Shaping an antibody against an acylphosphatase

A phenylalanine sits in a loop of the acylphosphatase from Saprospirales, offering a greasy ring amid charged side chains. This enzyme is the target, and the binder is an antibody Fv, a pair of heavy and light variable domains.

Target sequence: MRQVKLRITGKVQGVFFRASTLEKAQQLHIKGWVKNEPDGSVSAVGQGPDSSLQNWIDWCREGPSEARVESVEVEEQPISALQQFEIIR

Starting design: VH: QVQLQESGPGLVKPSQTLSLSCTVSGGSISGSGQYESWIRQYPGKGLEWIGYINKKGKTYYNPSLKSRITISQHTSENQFSLKLNSVTVADTAVYYCARIINLHDDETGFEIWGQGTMVTVSS VL: QSVLTQPPSASGSPGQSVTISCTGTSSDFGRLYFVSWYQHHPGKAPKLIISEGNKRPSGVPDRFSGSKSGNTASLTVSGLQAEDEAEYYCSSLALVFNEVFGGGTKLTVL

Predicted structure:
């Protein structure tokens, strides 16, 4: 069980990135959240088993069809109490 | 500014394919964050989303209609289209083309609508 | 499957406020995301009046306001006017990119 924080940059807002990330996280049973940042980036937290979490991170490097992901910065975090995956504002 | 106008036959026979076009004026159909959409309203009932298409040609369809829908874009004519196969009287509705504009901060909604076109399915 | 439930009707007198609810009632709506509201006068095109649950497009009066919490969104129309008599629809994006409309609420101004 791992937890990571992602900073996702590129053309990643206005392309349904958050909705697609939620869908993928539910398919992979990842808990956490995703948020649009004022600087145009997307931040996310994912918590799950190592293989599922890595698959979710790899998907975030591609994003939905209209996205152009330029980088994904990954920061390991301590495990926290997360109940579900959410879009936050 | 940007206007959408539906065109196509008002009457279609059962089992045939309903074909509609939406012409865009005052802007283009291939803008970033734009999803060209089709929505219908049954007589005396509410709205039903049919599907939309993004600038890269990726389509998203209502699961209840997916097997019968084709949405296409025709960039050179500044048009997009709906084909609905194997229609029945249950497909009688006002058909709207509409555009989602998702420009900033994931603000989404069908902001621009055509006037609608009535399509009757009958013998 | 994905269902947004609205009351079929609502009413109020001129100058009063009315609130219309929109509730997700399937597993696809643990929380409502990307909620929007539409005003529809019969014979005309629908008009977007609230986006993302609480933002008004340019030209929409500030007496229209939205809120949401969990699987429920609300549209409030304050200072009711005769022209507010219309059908009102909520919409939300369900999982798998399915745009879902509520059943609609017929607002009567008494």
């Amino acid at each position: 069980m791992r937890q990571v924080k992602l900073r996702i940059t590129g053309k990643v807002q206005g392309v349904f990135f958050r909705a697609s990330t939620l869908e993928k996280a539910q398919q992979l049973h990842i808990k956490g959240w995703v948020k649009n940042e004022p600087d145009g980036s997307v931040s996310a937290v994912g918590q799950g088993p190592d293989s599922s979490l890595q698959n979710w991170i790899d998907w975030c490097r591609e994003g939905p069809s209209e996205a152009r992901v330029e980088s994904v910065e990954v920061e390991e975090q301590p495990i926290s109490a997360l109940q579900q995956f959410e879009i936050i504002r | 500014q940007v206007q959408l106008q539906e065109s196509g036959p008002g009457l279609v026979k059962p089992s045939q394919t309903l074909s509609l076009s939406c012409t865009v004026s005052g802007g283009s159909i291939s803008g970033s964050g734009q999803y060209e959409s089709w929505i219908r309203q049954y007589p005396g009932k509410g709205l039903e989303w049919i599907g939309y298409i993004n600038k890269k040609g990726k389509t998203y369809y209502n699961p209840s209609l997916k097997s019968r829908i084709t949405i296409s874009q025709h960039t050179s004519e500044n048009q997009f289209s709906l084909k609905l196969n194997s229609v029945t009287v249950a497909d009688t509705a006002v058909y709207y083309c509409a555009r989602i504009i998702n420009l900033h901060d994931d603000e989404t909604g069908f902001e621009i609508w055509g006037q609608g076109t009535m399509v009757t399915v009958s013998s | 499957q994905s269902v947004l439930t609205q009351p079929p009707s609502a009413s109020g007198s001129p100058g009063q406020s009315v609130t219309i609810s929109c509730t997700g009632t399937s597993s696809d709506f643990g929380r409502l995301y990307f909620v929007s509201w539409y005003q529809h006068h019969p014979g005309k095109a629908p008009k977007l009046i609230i986006s993302e649950g609480n933002k008004r497009p340019s030209g929409v009066p500030d007496r229209f306001s939205g809120s949401k919490s969990g699987n429920t969104a609300s549209l409030t129309v304050s200072g009711l006017q005769a022209e507010d008599e219309a059908e009102y629809y909520c919409s939300s994006l369900a999982l798998v990119f399915n745009e879902v409309f509520g059943g609609g609420t017929k607002l009567t101004v008494l």

Every structure and outcome here is a computer prediction, with nothing measured at the bench. Numbering is sequential along each chain. Antibody residues are marked heavy or light, and unmarked residues belong to the target.

Initially, heavy Tyr35 and light Phe97 rest against that phenylalanine, Phe16. Each variant is made from and compared with the best design so far, called the reference.

Problem: In CDR-H2, heavy Asn54 and heavy Lys56 hydrogen-bond to Ser65, while heavy Lys55 sits near Lys11. What do heavy N54S, K55Y and K56S do?

Solution: The predicted effect is positive, and this becomes the reference. Both serines hydrogen-bond to Glu66, as does heavy Tyr60, and the new tyrosine lies against Lys11. Relieving charge repulsion and giving the carboxylate hydroxyl partners may both help.

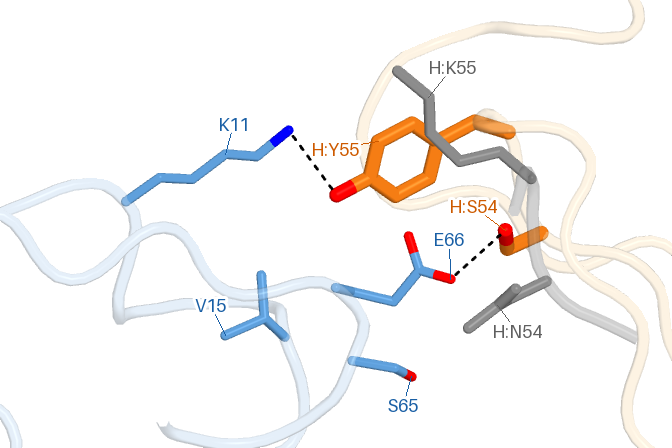
Heavy K55Y and N54S near Lys11, Ser65 and Glu66, with old side chains gray, new ones orange and target residues blue. Throughout, dashed lines are the polar contacts of just the one model drawn; the description keeps to bonds found in a majority of the models.

Problem: Heavy Gly33 (CDR-H1), light Arg31 (CDR-L1) and light Asn54 (CDR-L2) lack steady contacts. What about heavy G33N with light R31F and N54D?

Solution: A predicted gain, so all three carry forward. Heavy Asn33 hydrogen-bonds to Lys11 and touches Gly14, light Asp54 forms a salt bridge with Arg89, and light Phe31 finds no partner. The added polar contacts are the likely benefit.

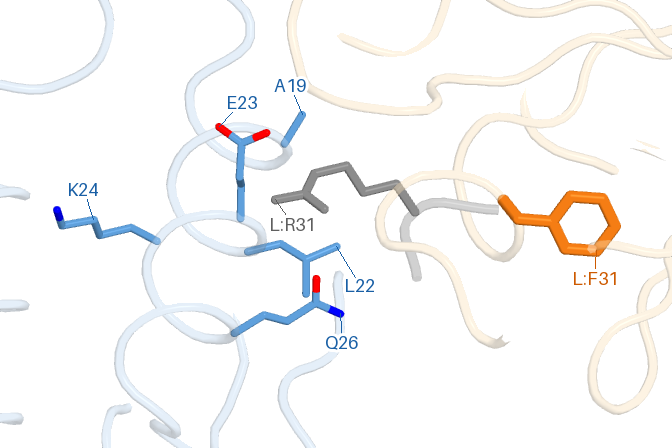
Light R31F, with Leu22, Glu23 and Gln26.

Problem: Heavy Ser56 and heavy Tyr60 hydrogen-bond to Glu66, and light Glu52 (CDR-L2) pairs with Arg89. How do heavy S56Y and Y60A with light E52Y fare?

Solution: They are predicted to be very damaging, leaving no reliable binding pose. Losing hydrogen bonds and a salt bridge together may be responsible.

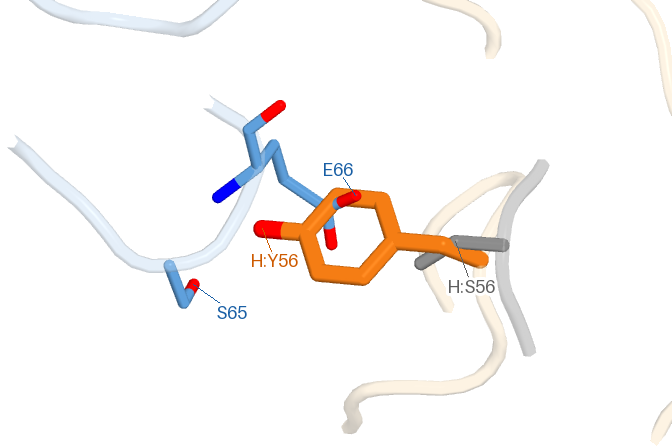
Heavy S56Y overlaid on the reference pose, beside Ser65 and Glu66.

Problem: Heavy Asp106 (CDR-H3) forms a salt bridge with Arg18 and hydrogen-bonds to the nearby backbone. In CDR-L1, light Phe29 covers Ala19, Leu22 and Glu23, and light Tyr33 covers Leu22, Glu86 and Ile87. What follows from heavy D106G with light F29I and Y33L?

Solution: A large predicted loss. The glycine and isoleucine only graze the target, while the leucine keeps just Ile87. The missing carboxylate and reduced helix packing probably both matter.

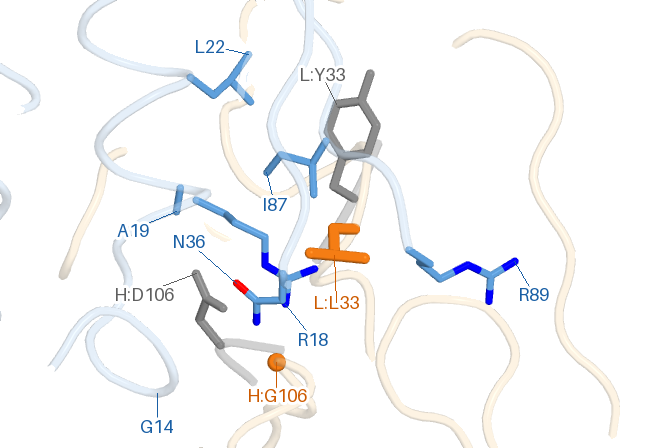
Heavy D106G and light Y33L, with Arg18, Leu22 and Ile87.

Problem: Heavy Tyr55 hydrogen-bonds to Lys11 and heavy Ser56 to Glu66, while heavy Asp105 (CDR-H3) brushes Arg18. What do heavy Y55N, S56K and D105L change?

Solution: The predicted effect is negative. The leucine's backbone bonds to Arg18, but the asparagine loses Lys11, and the new lysine sits near that same positive residue, probably repelling it.

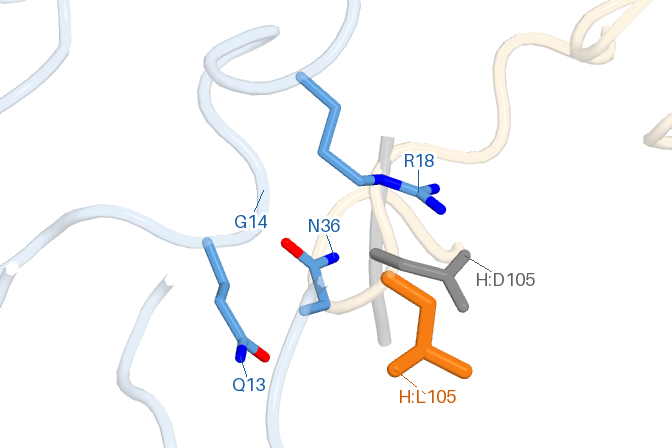
Heavy D105L near Gly14, Arg18 and Asn36.

Problem: Heavy Ser54 bonds to Glu66, light Phe29 lies on the helix, and light Phe97 (CDR-L3) meets Phe16. What happens with heavy S54N plus light F29Y and F97G?

Solution: This is computed to be strongly unfavorable, and the antibody cannot be placed with confidence. Stripping a ring from beside Phe16 is a plausible cause, though it is not tested alone.

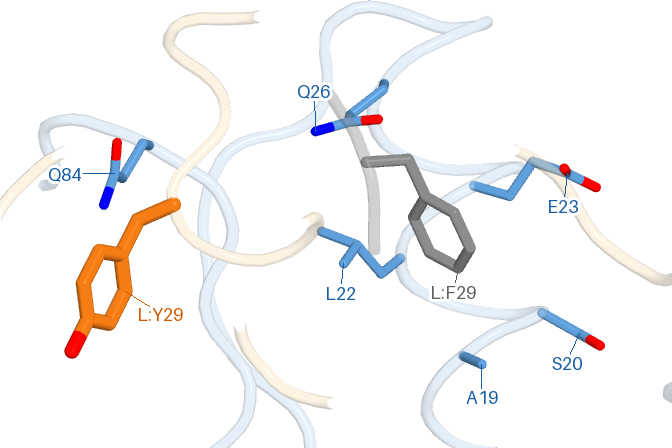
Light F29Y overlaid on the reference pose, with Ala19, Leu22 and Glu23.

Problem: Heavy Asn102 (CDR-H3) touches Gly14, while light Phe29 and light Tyr33 share Leu22. How about heavy N102Y with light F29L and Y33F?

Solution: The predicted loss is large. Heavy Tyr102 reaches Phe16, but light Leu29 has no steady contact, and light Phe34 slips off Ala19 and Ile87. CDR-L1 may need a ring at light position 29 to sit well.

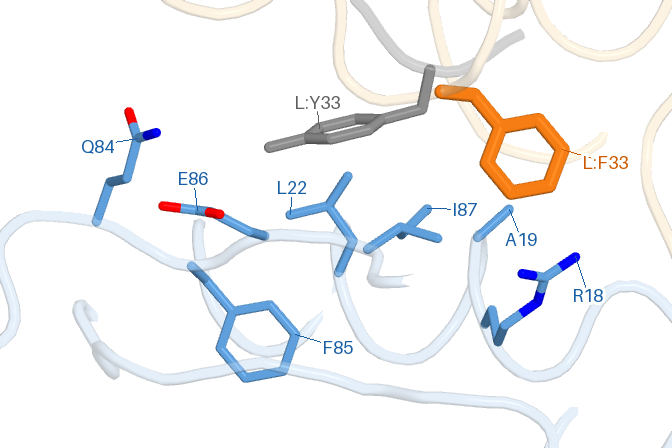
Light Y33F among Ala19, Leu22 and Ile87.

Problem: Heavy Ser54 and heavy Ser56 bond to Glu66, and heavy Asp106 pairs with Arg18. What comes of heavy S54A, S56L and D106R?

Solution: The predicted effect is strongly negative, with no dependable pose. Arginine would likely repel Arg18, and neither serine replacement offers Glu66 a hydroxyl.

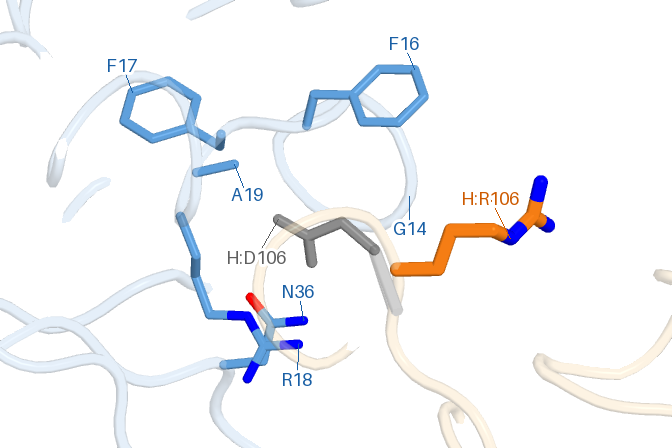
Heavy D106R, with Phe16, Phe17 and Arg18.

Problem: Heavy Asn33 and heavy Tyr55 hydrogen-bond to Lys11, and heavy Tyr52 (CDR-H2) skims Phe16. Where do heavy N33L, Y52W and Y55G lead?

Solution: To a large predicted loss. Tryptophan settles against Phe16, but the leucine and glycine let go of Lys11. The extra aromatic packing apparently cannot compensate.

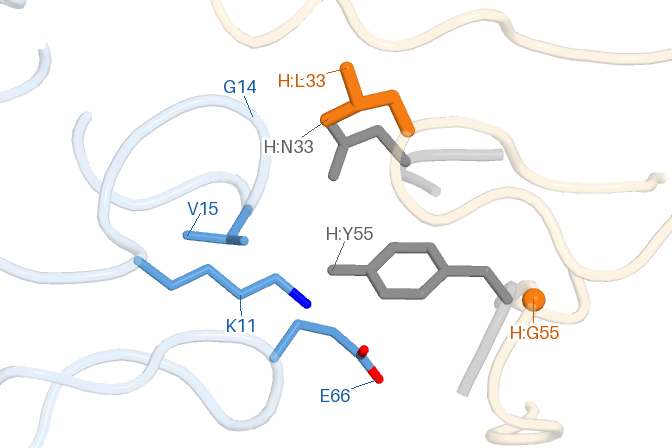
Heavy N33L and Y55G near Lys11 and Gly14.

Problem: Heavy Tyr35 (CDR-H1) rests on Phe16, while light Tyr33 and light Phe34 meet Ile87. What results from heavy Y35R with light Y33F and F34N?

Solution: The variant is predicted to be severely damaging, and its pose is uncertain. Swapping rings for polar side chains probably deprives Phe16, Ala19 and Ile87 of hydrophobic cover.

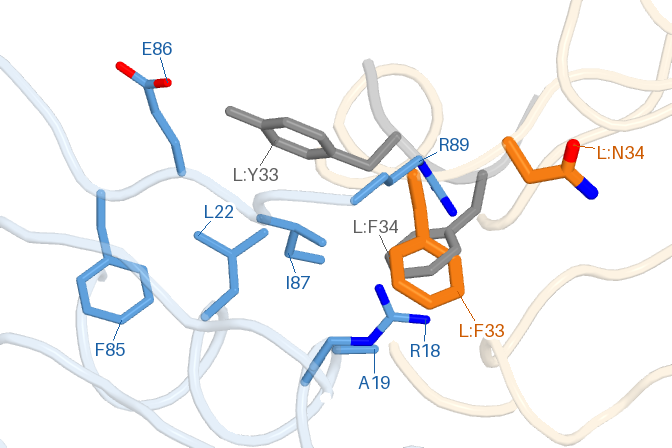
Light Y33F and F34N, with Ala19, Leu22 and Ile87.

Problem: Heavy Tyr52 grazes Phe16, heavy Tyr60 hydrogen-bonds to Ser65 and Glu66, and light Tyr33 spans Leu22 and Ile87. What of heavy Y52D and Y60F with light Y33L?

Solution: They are computed to be highly unfavorable, and no trustworthy pose emerges. Phenylalanine lacks the hydroxyl of heavy Tyr60, and aspartate may be a poor neighbor for Phe16.

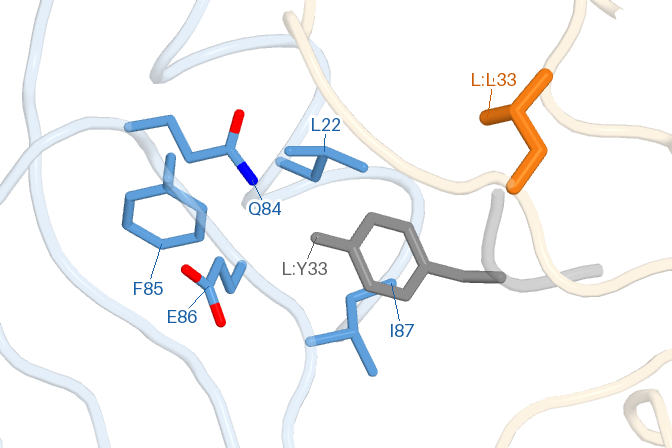
Light Y33L overlaid on the reference pose, near Leu22 and Ile87.

Problem: Heavy Tyr55 contacts Lys11, heavy Tyr60 bonds to Ser65 and Glu66, and light Phe29 covers the helix. How do heavy Y55R and Y60R with light F29I compare?

Solution: The predicted effect is sharply negative. None of the new side chains holds a steady contact, suggesting that these surfaces suit rings better than flexible charges or a smaller branched group.

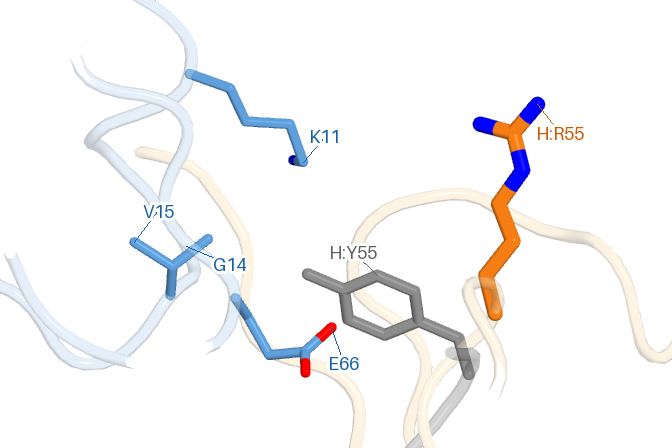
Heavy Y55R, with Lys11 and Glu66.

Problem: Heavy Ser56 bonds to Glu66, and light Phe29 and light Tyr33 flank Leu22. What do heavy S56L with light F29Y and Y33F bring?

Solution: They are predicted to be tolerated, with little net change, so the reference stays. The leucine leans on Glu66, light Phe33 keeps Ile87, and light Tyr29 loses steady contact. New packing on Glu66 and a bond from heavy Ser32 to Lys11 may compensate. Each mutation also appears in an earlier large loss, which shifts suspicion toward its companions there.

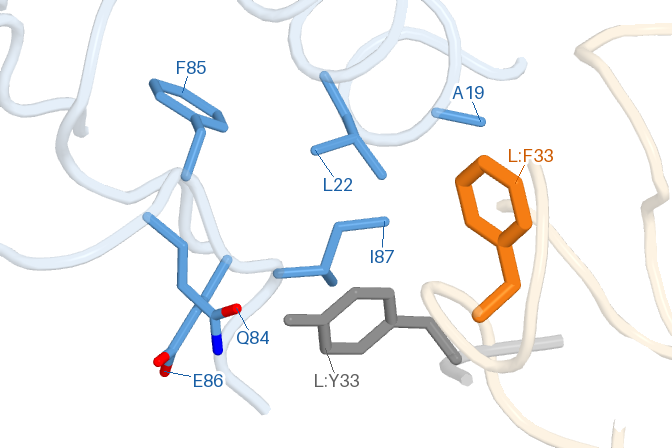
Light Y33F beside Leu22, Glu86 and Ile87.

Problem: Heavy Asn102 touches Gly14, heavy Asp105 brushes Arg18, and light Leu95 (CDR-L3) skims Glu23. What is the effect of heavy N102G and D105W with light L95R?

Solution: The set is predicted to be advantageous and becomes the reference. The new residues hardly touch the target, so their own contacts do not explain it. Heavy Tyr35 gains a bond to the Gly14 backbone and, with heavy Tyr60, presses on Glu66, perhaps because the loops resettle.

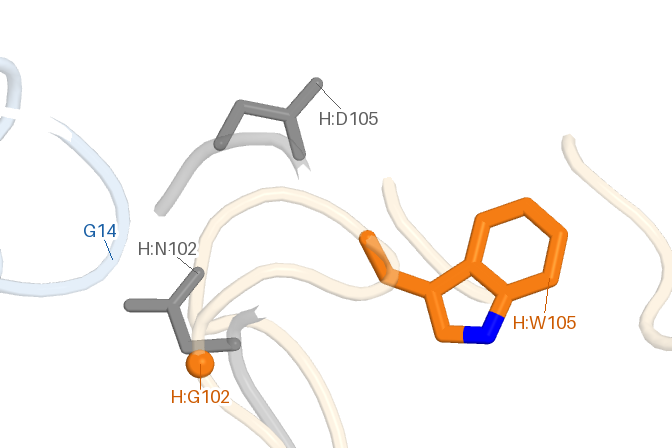
Heavy D105W and N102G near Gly14, with the old binder overlaid on the new pose.

Problem: Heavy Lys58 (CDR-H2) bonds to the Ser65 backbone, heavy His104 (CDR-H3) has no steady partner, and light Tyr33 covers Leu22, Glu86 and Ile87. What about heavy K58R and H104E with light Y33N?

Solution: They are computed to be favorable and are kept. Heavy Arg58 lies against Ser65, heavy Glu104 stays unpartnered, and light Asn33 retains Ile87 and a bond from its backbone to Arg89. A ring there seems dispensable, but these contacts leave the gain unexplained.

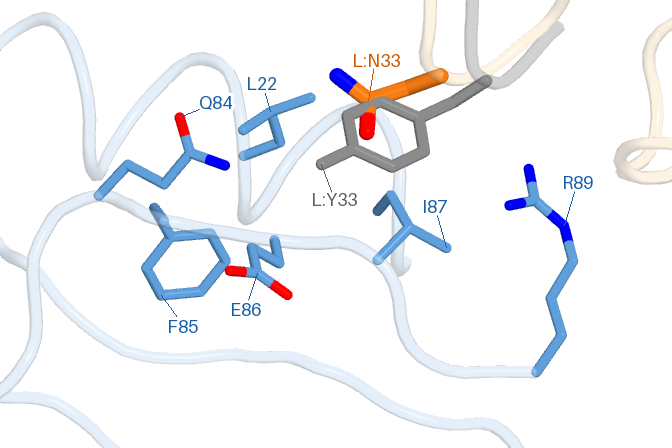
Light Y33N, with Leu22, Ile87 and Arg89.

This last variant is the best overall, a large predicted gain over the start, with a confidently modelled interface.

Final design: VH: QVQLQESGPGLVKPSQTLSLSCTVSGGSISGSNQYESWIRQYPGKGLEWIGYISYSGRTYYNPSLKSRITISQHTSENQFSLKLNSVTVADTAVYYCARIIGLEWDETGFEIWGQGTMVTVSS VL: QSVLTQPPSASGSPGQSVTISCTGTSSDFGFLNFVSWYQHHPGKAPKLIISEGDKRPSGVPDRFSGSKSGNTASLTVSGLQAEDEAEYYCSSLARVFNEVFGGGTKLTVL

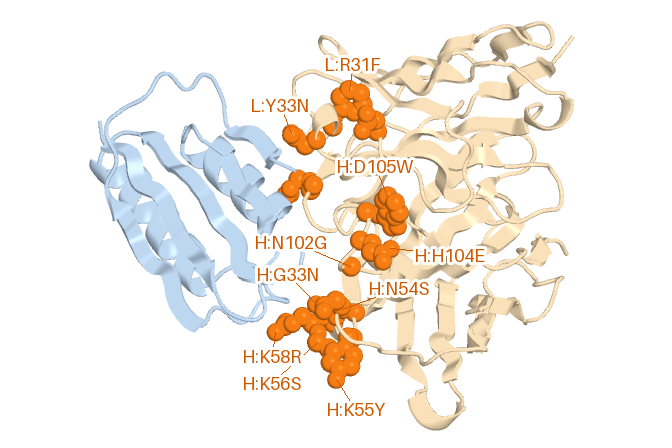
The final complex, with the target pale blue, the binder pale orange and side chains that differ from the start as orange spheres.

What does this target want? Mutations come in groups here, so lessons about single positions are inferences. The predictions favor rings around Phe16, from heavy Tyr35 and light Phe97, and hydrophobic cover for Ala19 and its neighbors, from light Phe29, Phe34 and Val96. They favor hydroxyls facing Glu66 at heavy positions 54 and 60, with more latitude at heavy 56 and light 33. Charges are complementary in the final model: heavy Asp106 pairs with Arg18 and Arg89, heavy Glu107 with Arg18, and light Arg95 with Glu23. Heavy Asn33, Tyr35 and Glu107 also hydrogen-bond to the backbone of the Phe16 loop.

The predictions discourage positive charge near Lys11 or Arg18, removing the hydroxyl of heavy Tyr60, and trading away the rings at heavy positions 35 and 55 or light positions 29, 34 and 97.